Researcher: The target is a sigma factor-like helix-turn-helix DNA-binding protein from Bacilli.

Target sequence: MDQLDENLFKRNKHFLLGYSRMKKRIERLEQKLLELDDRLYNARTSTISDMPRGGVPVTFDDLVARKEDTQERVNYLTEKARTIRREIYSVLDLLDDDRHVEVLELYFIDGLSHEDIADEIGYSTRHIIRLYVEAVKSISLIRN

Starting minibinder: SELEEKIKQYKNYQRELVKILEEVAQSGNGGKFSEEDREDVGILKYLMALTLKKIEKLEAAMQ

Modelled complex:
């Protein structure tokens, strides 16, 4: 691959990774929500006990506020993820090769590895990697 | 820990790329590489270089 192809591949890959990066951010916040729910359950069923030395207790109302704040962030990021996914699909709709569409969708939207994609559609992993690189280079991005 | 997990994932991918590159080298062992083989070697080498750079960046971030 020459330098121009490498730059195109990197730029297009960066765009396509936007959905998976957003999904990872959402997952981290959802894990925080589970932690907050566990702390709220414990505060409701017992006095906040066993305070470490020098600690300031977090009130029940503070935990509720943190949960509400975190939930609002999850909702916001989920909306952004839907927008990013729609943008990716609009780009995929422009591709002429159905194999390219399928590989990009399975990789960037569904999160499958190249090996898993190979098993899913009956190609070798080597062939999937070739299709993957060709597909990423073939997308057309509109510049603003 | 998140950085360590990402590094592990990239290293696993790197091993897969090496395995595939070795398989391509074996297919050409008794004769000429096809045009497809040459293209695939170029692609695999490029992806290995990107993966190595990502691993190095993540390992530097852990210091």
């Amino acid at each position: 691959m020459d330098q121009l192809d490498e730059n195109l591949f990197k730029r297009n890959k960066h765009f396509l990774l936007g959905y998976s990066r957003m999904k990872k951010r959402i997952e981290r916040l959802e894990q925080k929500l589970l932690e907050l729910d566990d702390r709220l359950y414990n505060a409701r069923t017992s006095t906040i006990s066993d305070m470490p030395r020098g600690g300031v207790p977090v009130t029940f109302d503070d935990l509720v506020a943190r949960k509400e704040d975190t939930q609002e962030r999850v909702n916001y990021l989920t909306e952004k993820a839907r927008t990013i996914r729609r943008e990716i699909y609009s780009v995929l709709d422009l591709l002429d090769d159905d194999r390219h569409v399928e590989v990009l969708e399975l990789y960037f939207i569904d999160g499958l590895s190249h090996e898993d994609i190979a098993d899913e559609i009956g190609y070798s992993t080597r062939h999937i990697i070739r299709l993957y690189v060709e597909a990423v280079k073939s997308i057309s991005l509109i510049r603003n | 820990s998140e950085l360590e997990e990402k590094i592990k994932q990239y290293k696993n991918y790197q091993r897969e790329l090496v395995k595939i590159l070795e398989e391509v080298a074996q297919s050409g062992n008794g004769g000429k590489f096809s045009e497809e083989d040459r293209e695939d070697v170029g692609i695999l080498k490029y992806l290995m270089a990107l993966t190595l750079k990502k691993i190095e960046k993540l390992e530097a971030a852990m210091q």

Modeller: All structures and binding effects here are computational predictions, with no experimental measurements behind them.

Researcher: Is binding lower or higher after L50E in the binder?

Modeller: Much higher, as predicted. L50, on the binder's second helix, only grazes the target's F9 and K10. E50 forms a salt bridge with the target's K13, and the binder's Y46 gains packing against K10. An acid plausibly suits this lysine-rich patch better than a leucine with little to rest on. This design becomes the baseline.

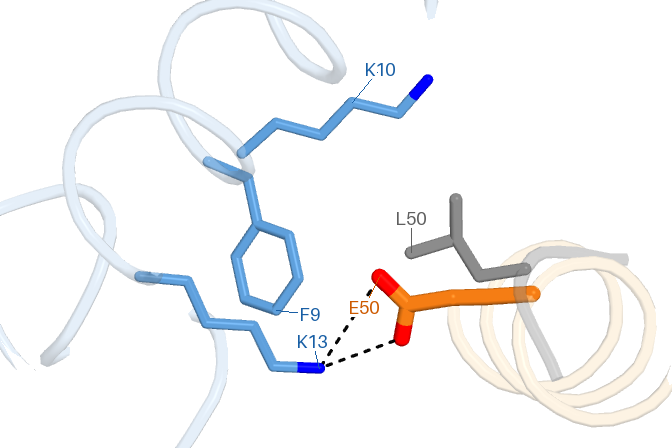
L50E beside the target's F9, K10 and K13, with the old side chain gray, the new one orange and target residues blue. In every panel, a dashed line is a polar contact in that particular model; the discussion ignores those that don't recur across predictions.

Researcher: Is binding preserved, improved or reduced following L47K+E50L?

Modeller: Greatly reduced in the prediction, which finds no reliable bound arrangement. In the baseline, L47 on helix 2 lies against the target's F9. Lysine brings a charge to that hydrophobic contact, while E50L removes the acid that pairs with the target's K13. Either could contribute, and neither is kept.

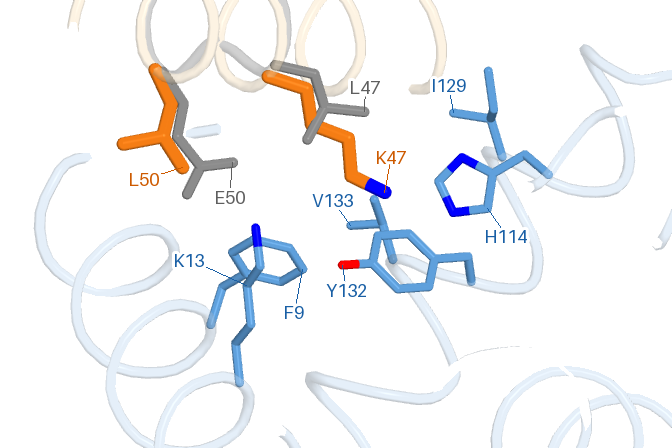
L47K+E50L laid onto the baseline pose, near the target's F9, K13, I129 and V133.

Researcher: Is E16K+Y46S likely to gain or lose affinity?

Modeller: Likely to lose a great deal. On helix 1, E16 sits near the target's like-charged E115, and K16 turns that into a salt bridge. But Y46 covers the target's M1, E6, F9 and K10, whereas serine only brushes E6. The binder's I43 also trades the target's M1 for R130, and L44 leaves the target's I129. The lost packing probably outweighs the new charge pair.

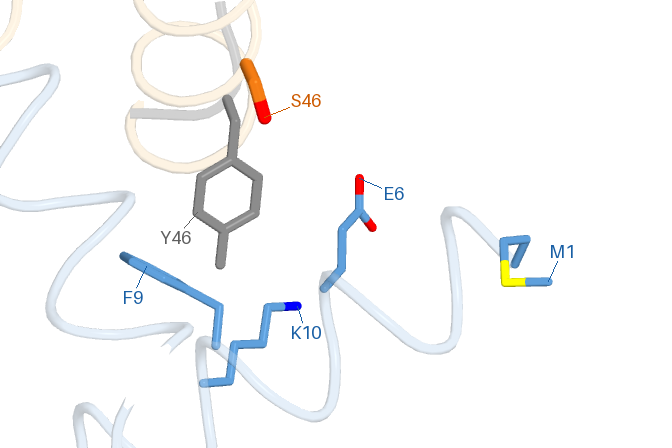
Y46S with the target's M1, E6, F9 and K10.

Researcher: What's the verdict on E36S+E50N?

Modeller: Unfavourable, with much weaker predicted binding and no dependable placement of the binder. Both helix 2 glutamates form salt bridges in the baseline, E36 with the target's R130 and E50 with its K13. Shorter, neutral side chains cannot supply those charge pairs, though the cost of each swap is unresolved.

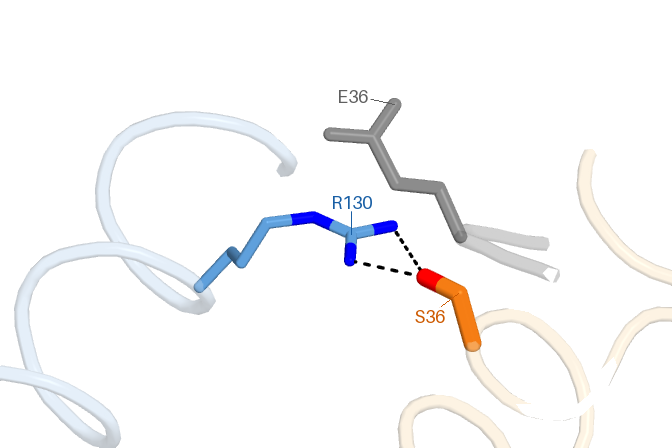
E36S beside the target's R130.

Researcher: Is E36N+I43V bad news for binding?

Modeller: No, neither good nor bad: predicted binding is about the same. N36 gives up the target's R130 and hydrogen bonds to its E134. On helix 2, I43 touches the target's M1 and V133, while the smaller V43 touches F9 and V133. The binder shifts, bringing its Y13, L17 and I20 against the target's I129. Its I20 leaves the target's T125, V24 leaves R126, and E16 moves away from E115. The gains seem to balance the losses, and the baseline stays.

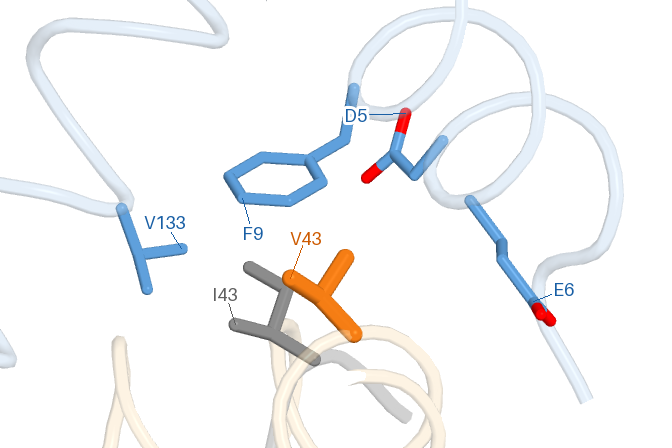
I43V with the old binder laid onto the new pose, near the target's E6, F9 and V133.

Researcher: Does G42V+E50W make binding lower or higher?

Modeller: Far lower in the model. G42 on helix 2 just skims the target's M1, and E50 pairs with its K13. Neither larger replacement finds a lasting contact. The binder moves, and its I43, L44 and L47 lose the target's M1, I129 and F9, respectively. The added hydrophobic bulk apparently finds nowhere useful to sit.

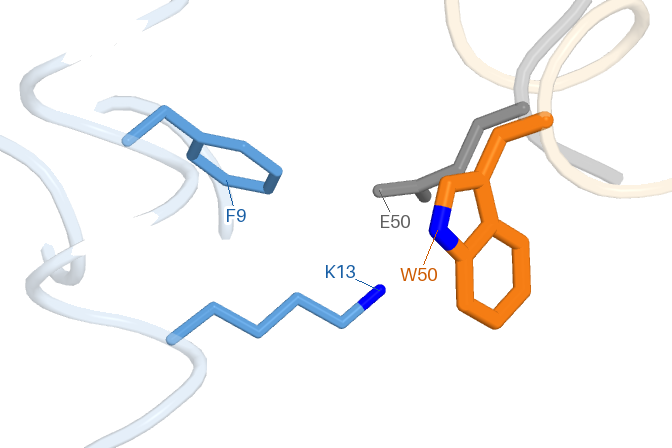
E50W near the target's F9 and K13.

Researcher: Does E36D preserve, improve or reduce binding?

Modeller: It sharply reduces predicted binding. E36 both packs against the target's R130 and forms a salt bridge with it, while D36 holds no consistent contact. The pose changes, separating the binder's I43 and L44 from the target's M1 and I129. Aspartate keeps the charge but is one carbon shorter, so reach may matter. That cannot be the whole explanation, since the equally short asparagine is tolerated alongside I43V.

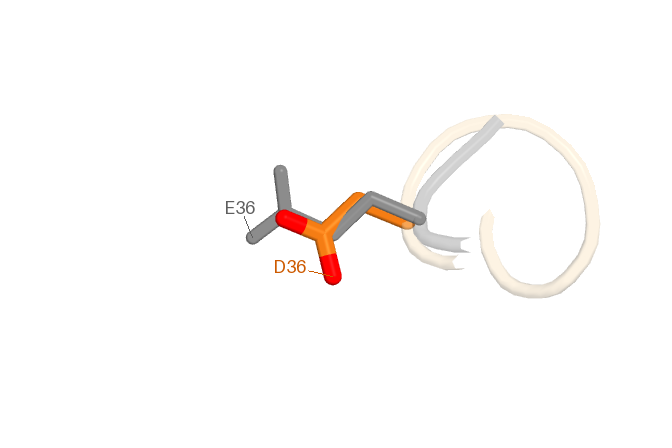
E36D with the old binder laid onto the new pose, where no target residue is close enough to be drawn.

Researcher: Assess whether E36Y+Y46R is likely to gain or lose affinity.

Modeller: A large loss is expected, and the model cannot place the binder with confidence. Tyrosine at 36 has no negative charge for the target's R130. Arginine at 46 replaces the ring lying across the target's M1, E6, F9 and K10 with a flexible, charged chain. Two contact regions change together, so neither swap takes the blame alone.

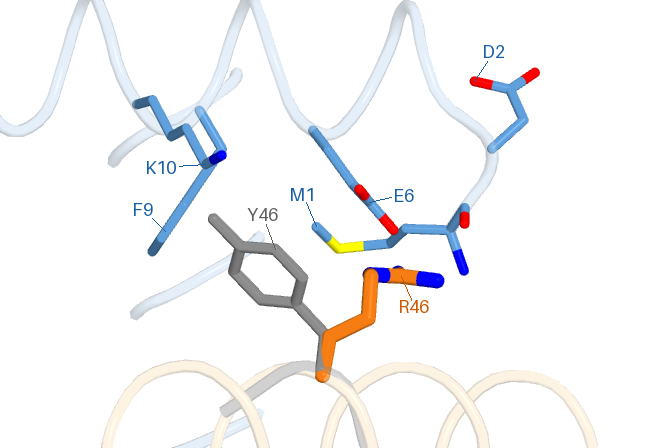
Y46R laid onto the baseline pose, among the target's M1, E6, F9 and K10.

Researcher: And the verdict on E16N+Y46D?

Modeller: Strongly unfavourable for predicted binding, with no trustworthy pose. N16 should remove the repulsion from the target's E115. D46, however, puts a small acid where a broad ring meets the target's F9 and acidic E6. I suspect position 46, although the pair does not isolate it.

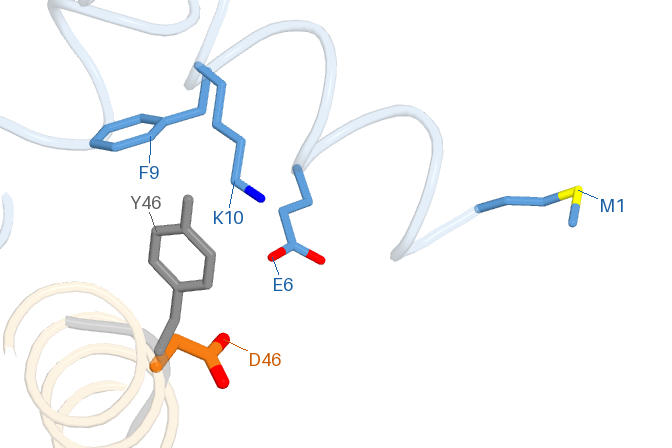
Y46D with the target's M1, E6, F9 and K10.

Researcher: Would Y46R+L47I be bad news?

Modeller: Yes, very bad news for modelled binding, and no convincing complex emerges. These neighbours both lie against the target's F9 in the baseline. Arginine removes the aromatic ring, and isoleucine, though still hydrophobic, branches closer to the backbone than leucine. Either could spoil the fit.

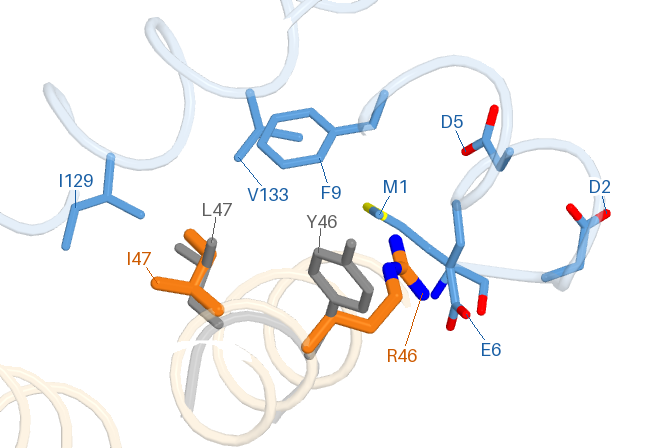
Y46R+L47I laid onto the baseline pose, near the target's M1, E6, F9 and V133.

Researcher: Is binding lower or higher with L47Y alone?

Modeller: Predicted binding is much lower, and the binder's position becomes uncertain. This isolates the leucine that rests on the target's F9. Tyrosine is larger, more rigid and tipped with a polar hydroxyl. The site seems particular about shape, though without a reliable pose I cannot point to a clash.

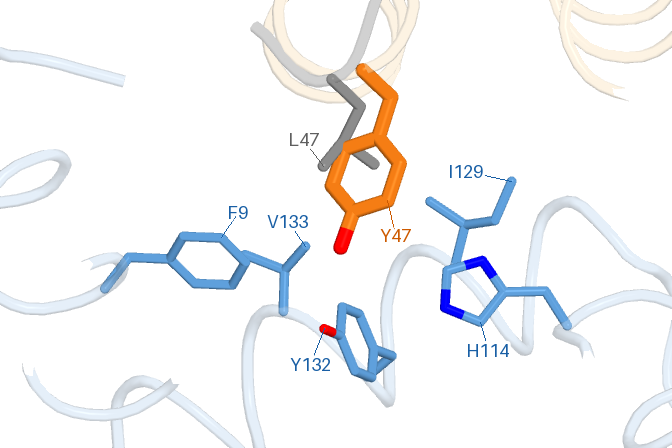
L47Y near the target's F9, H114, I129, Y132 and V133.

Researcher: Is binding preserved, improved or reduced by D40E+Y46R?

Modeller: Heavily reduced, according to a prediction that yields no credible pose. D40 on helix 2 packs against the target's R126 and forms salt bridges with R126 and R130. Glutamate keeps the charge but may misplace it. The ring at 46 is also gone, and every design with Y46R so far fares badly, so this says little about D40E itself.

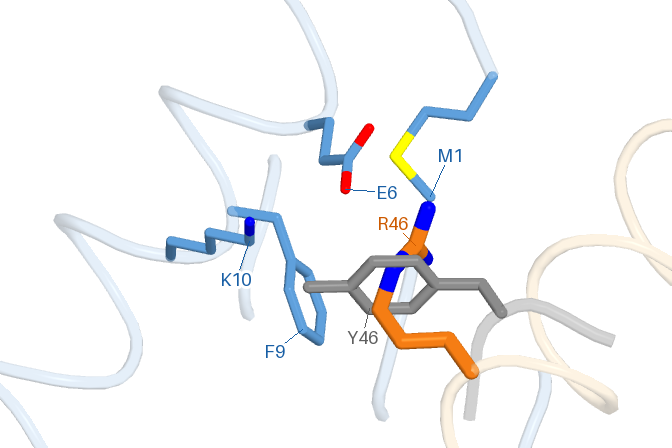
Y46R beside the target's M1, E6, F9 and K10.

Researcher: Should Y46I gain or lose affinity?

Modeller: It is likely to lose affinity, clearly but less severely than the other losing designs so far. I46 retains the target's M1 and E6 but misses F9 and K10. The binder's I43 and L44 also lose the target's M1 and I129. Hydrophobicity alone seems insufficient here, and a ring's breadth probably helps span the patch.

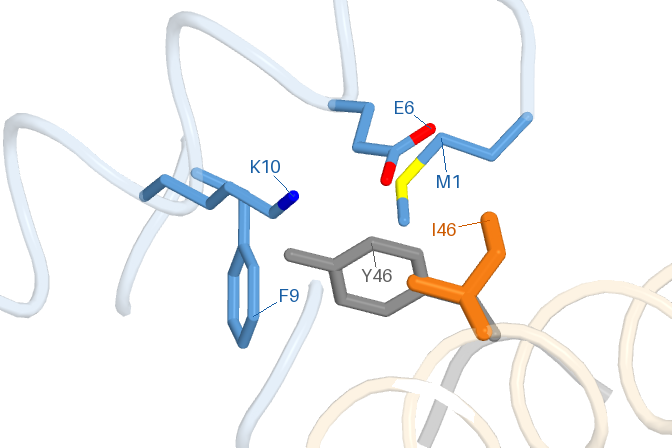
Y46I with the target's M1, E6, F9 and K10.

Researcher: What's the verdict on D37G+Y46D?

Modeller: Unfavourable, with far weaker computed binding and no settled bound position. D37 on helix 2 forms a salt bridge with the target's R126. Glycine removes that side chain and may loosen the helix, while D46 again replaces the ring with an acid near the target's E6. Their effects cannot be separated.

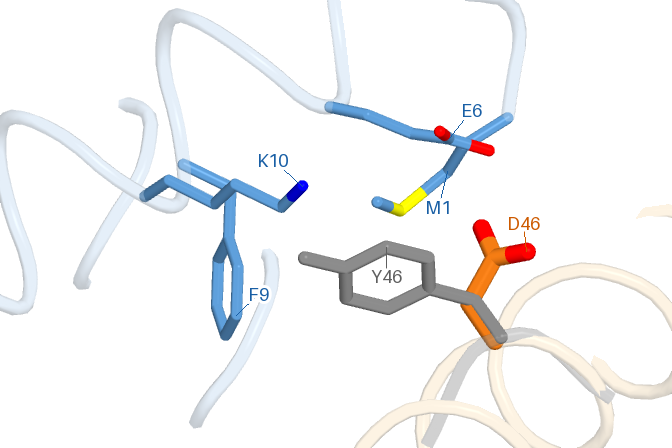
Y46D laid onto the baseline pose, near the target's M1, E6, F9 and K10.

Researcher: Is I43E bad news for the binder?

Modeller: Yes, predicted binding falls steeply. I43 packs against the target's M1 and V133. In a shifted pose, E43 keeps V133, forms a salt bridge with the target's K13, and packs against and hydrogen bonds to its Y132. The binder's E16 and E39 find polar partners in the target's T125 and K137. However, the binder's Y13 trades the target's H114 for E115, and Y46 loses M1 and E6. The new polar contacts apparently cannot repay the disrupted packing.

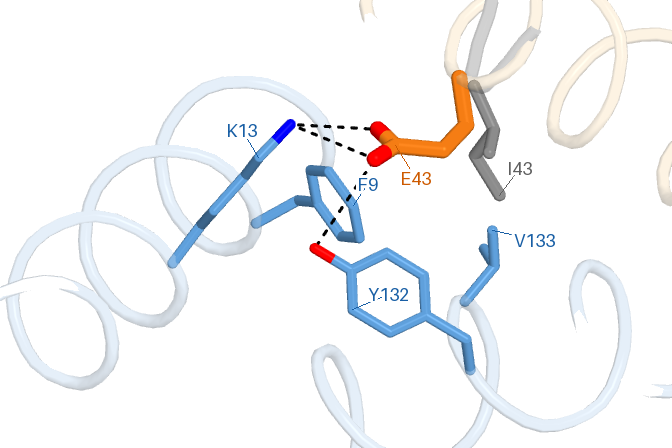
I43E with the old binder laid onto the new pose, near the target's F9, K13, Y132 and V133.

Researcher: Is binding lower or higher after E16I+Y46F?

Modeller: Higher in the prediction, and this becomes the baseline. I16 packs against the target's E115, replacing a like-charge pairing. F46 keeps the ring on the target's M1, E6 and F9, though no longer K10, and the binder's L47 gains the target's V133. There are costs: L44 leaves the target's I129, E50 loses its salt bridge to K13, and the binder's K53 approaches the like-charged K10. Relieving repulsion while keeping a ring may explain the gain, but neither swap is seen alone.

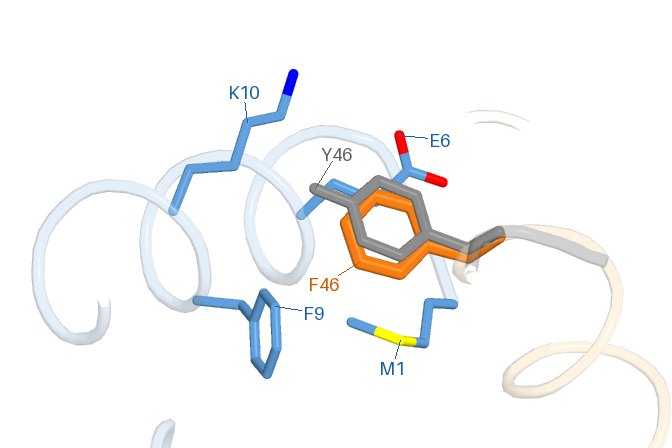
Y46F with the target's M1, E6, F9 and K10.

Researcher: Is binding preserved, improved or reduced following I16S+D40E?

Modeller: Greatly reduced in the model. S16 has no stable contact where I16 meets the target's E115. E40 still pairs with the target's R126 but loses R130. The binder's V24 and D37 lose their contacts with R126, and E36 stops packing against R130. E50 regains the target's K13, while the binder's K6 nears the like-charged K24. The longer acid may unsettle the arginine network, but the lost packing at 16 could matter too. Neither swap is kept.

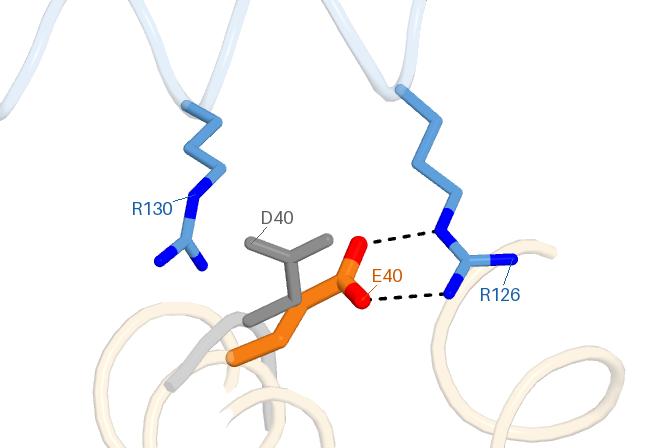
D40E beside the target's R126 and R130.

Researcher: Which design is best overall?

Modeller: The one carrying E16I+Y46F+L50E, with a confidently modelled interface and much better predicted binding than the start.

Final sequence: SELEEKIKQYKNYQRILVKILEEVAQSGNGGKFSEEDREDVGILKFLMAETLKKIEKLEAAMQ

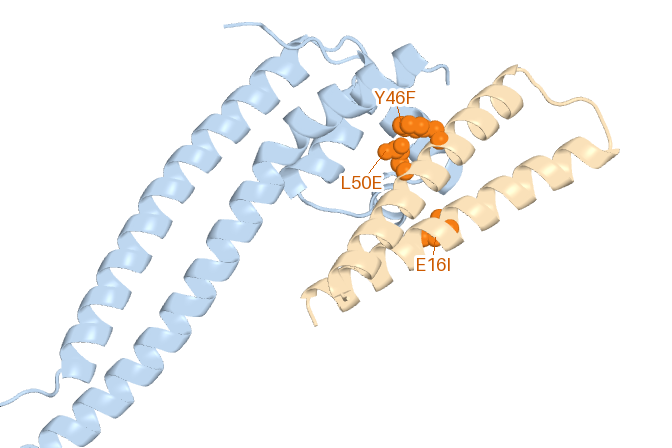
The final complex, with the target pale blue, the binder pale orange and side chains that differ from the start as orange spheres.

Researcher: What does this target want from a binder?

Modeller: On helix 2, the predictions favor an aromatic ring at 46 across the target's M1, E6 and F9, with aliphatic I43 and L47 meeting its M1, F9 and V133. They favor the binder's E36, D37 and D40 facing the target's R126 and R130, although asparagine at 36 is tolerated together with valine at 43. Glutamate beats leucine at 50, even though its salt bridge is absent from the final model.

On helix 1, the favored design has Y13 against the target's H114, uncharged I16 against E115, I20 against T125 and R126, and V24 against R126. Of these, only position 16 is varied, and always with another swap.

The predictions argue against small or charged side chains at 46, an acid at 43, tyrosine at 47 and shortening E36 to aspartate. They also caution against trading hydrophobic packing for extra salt bridges.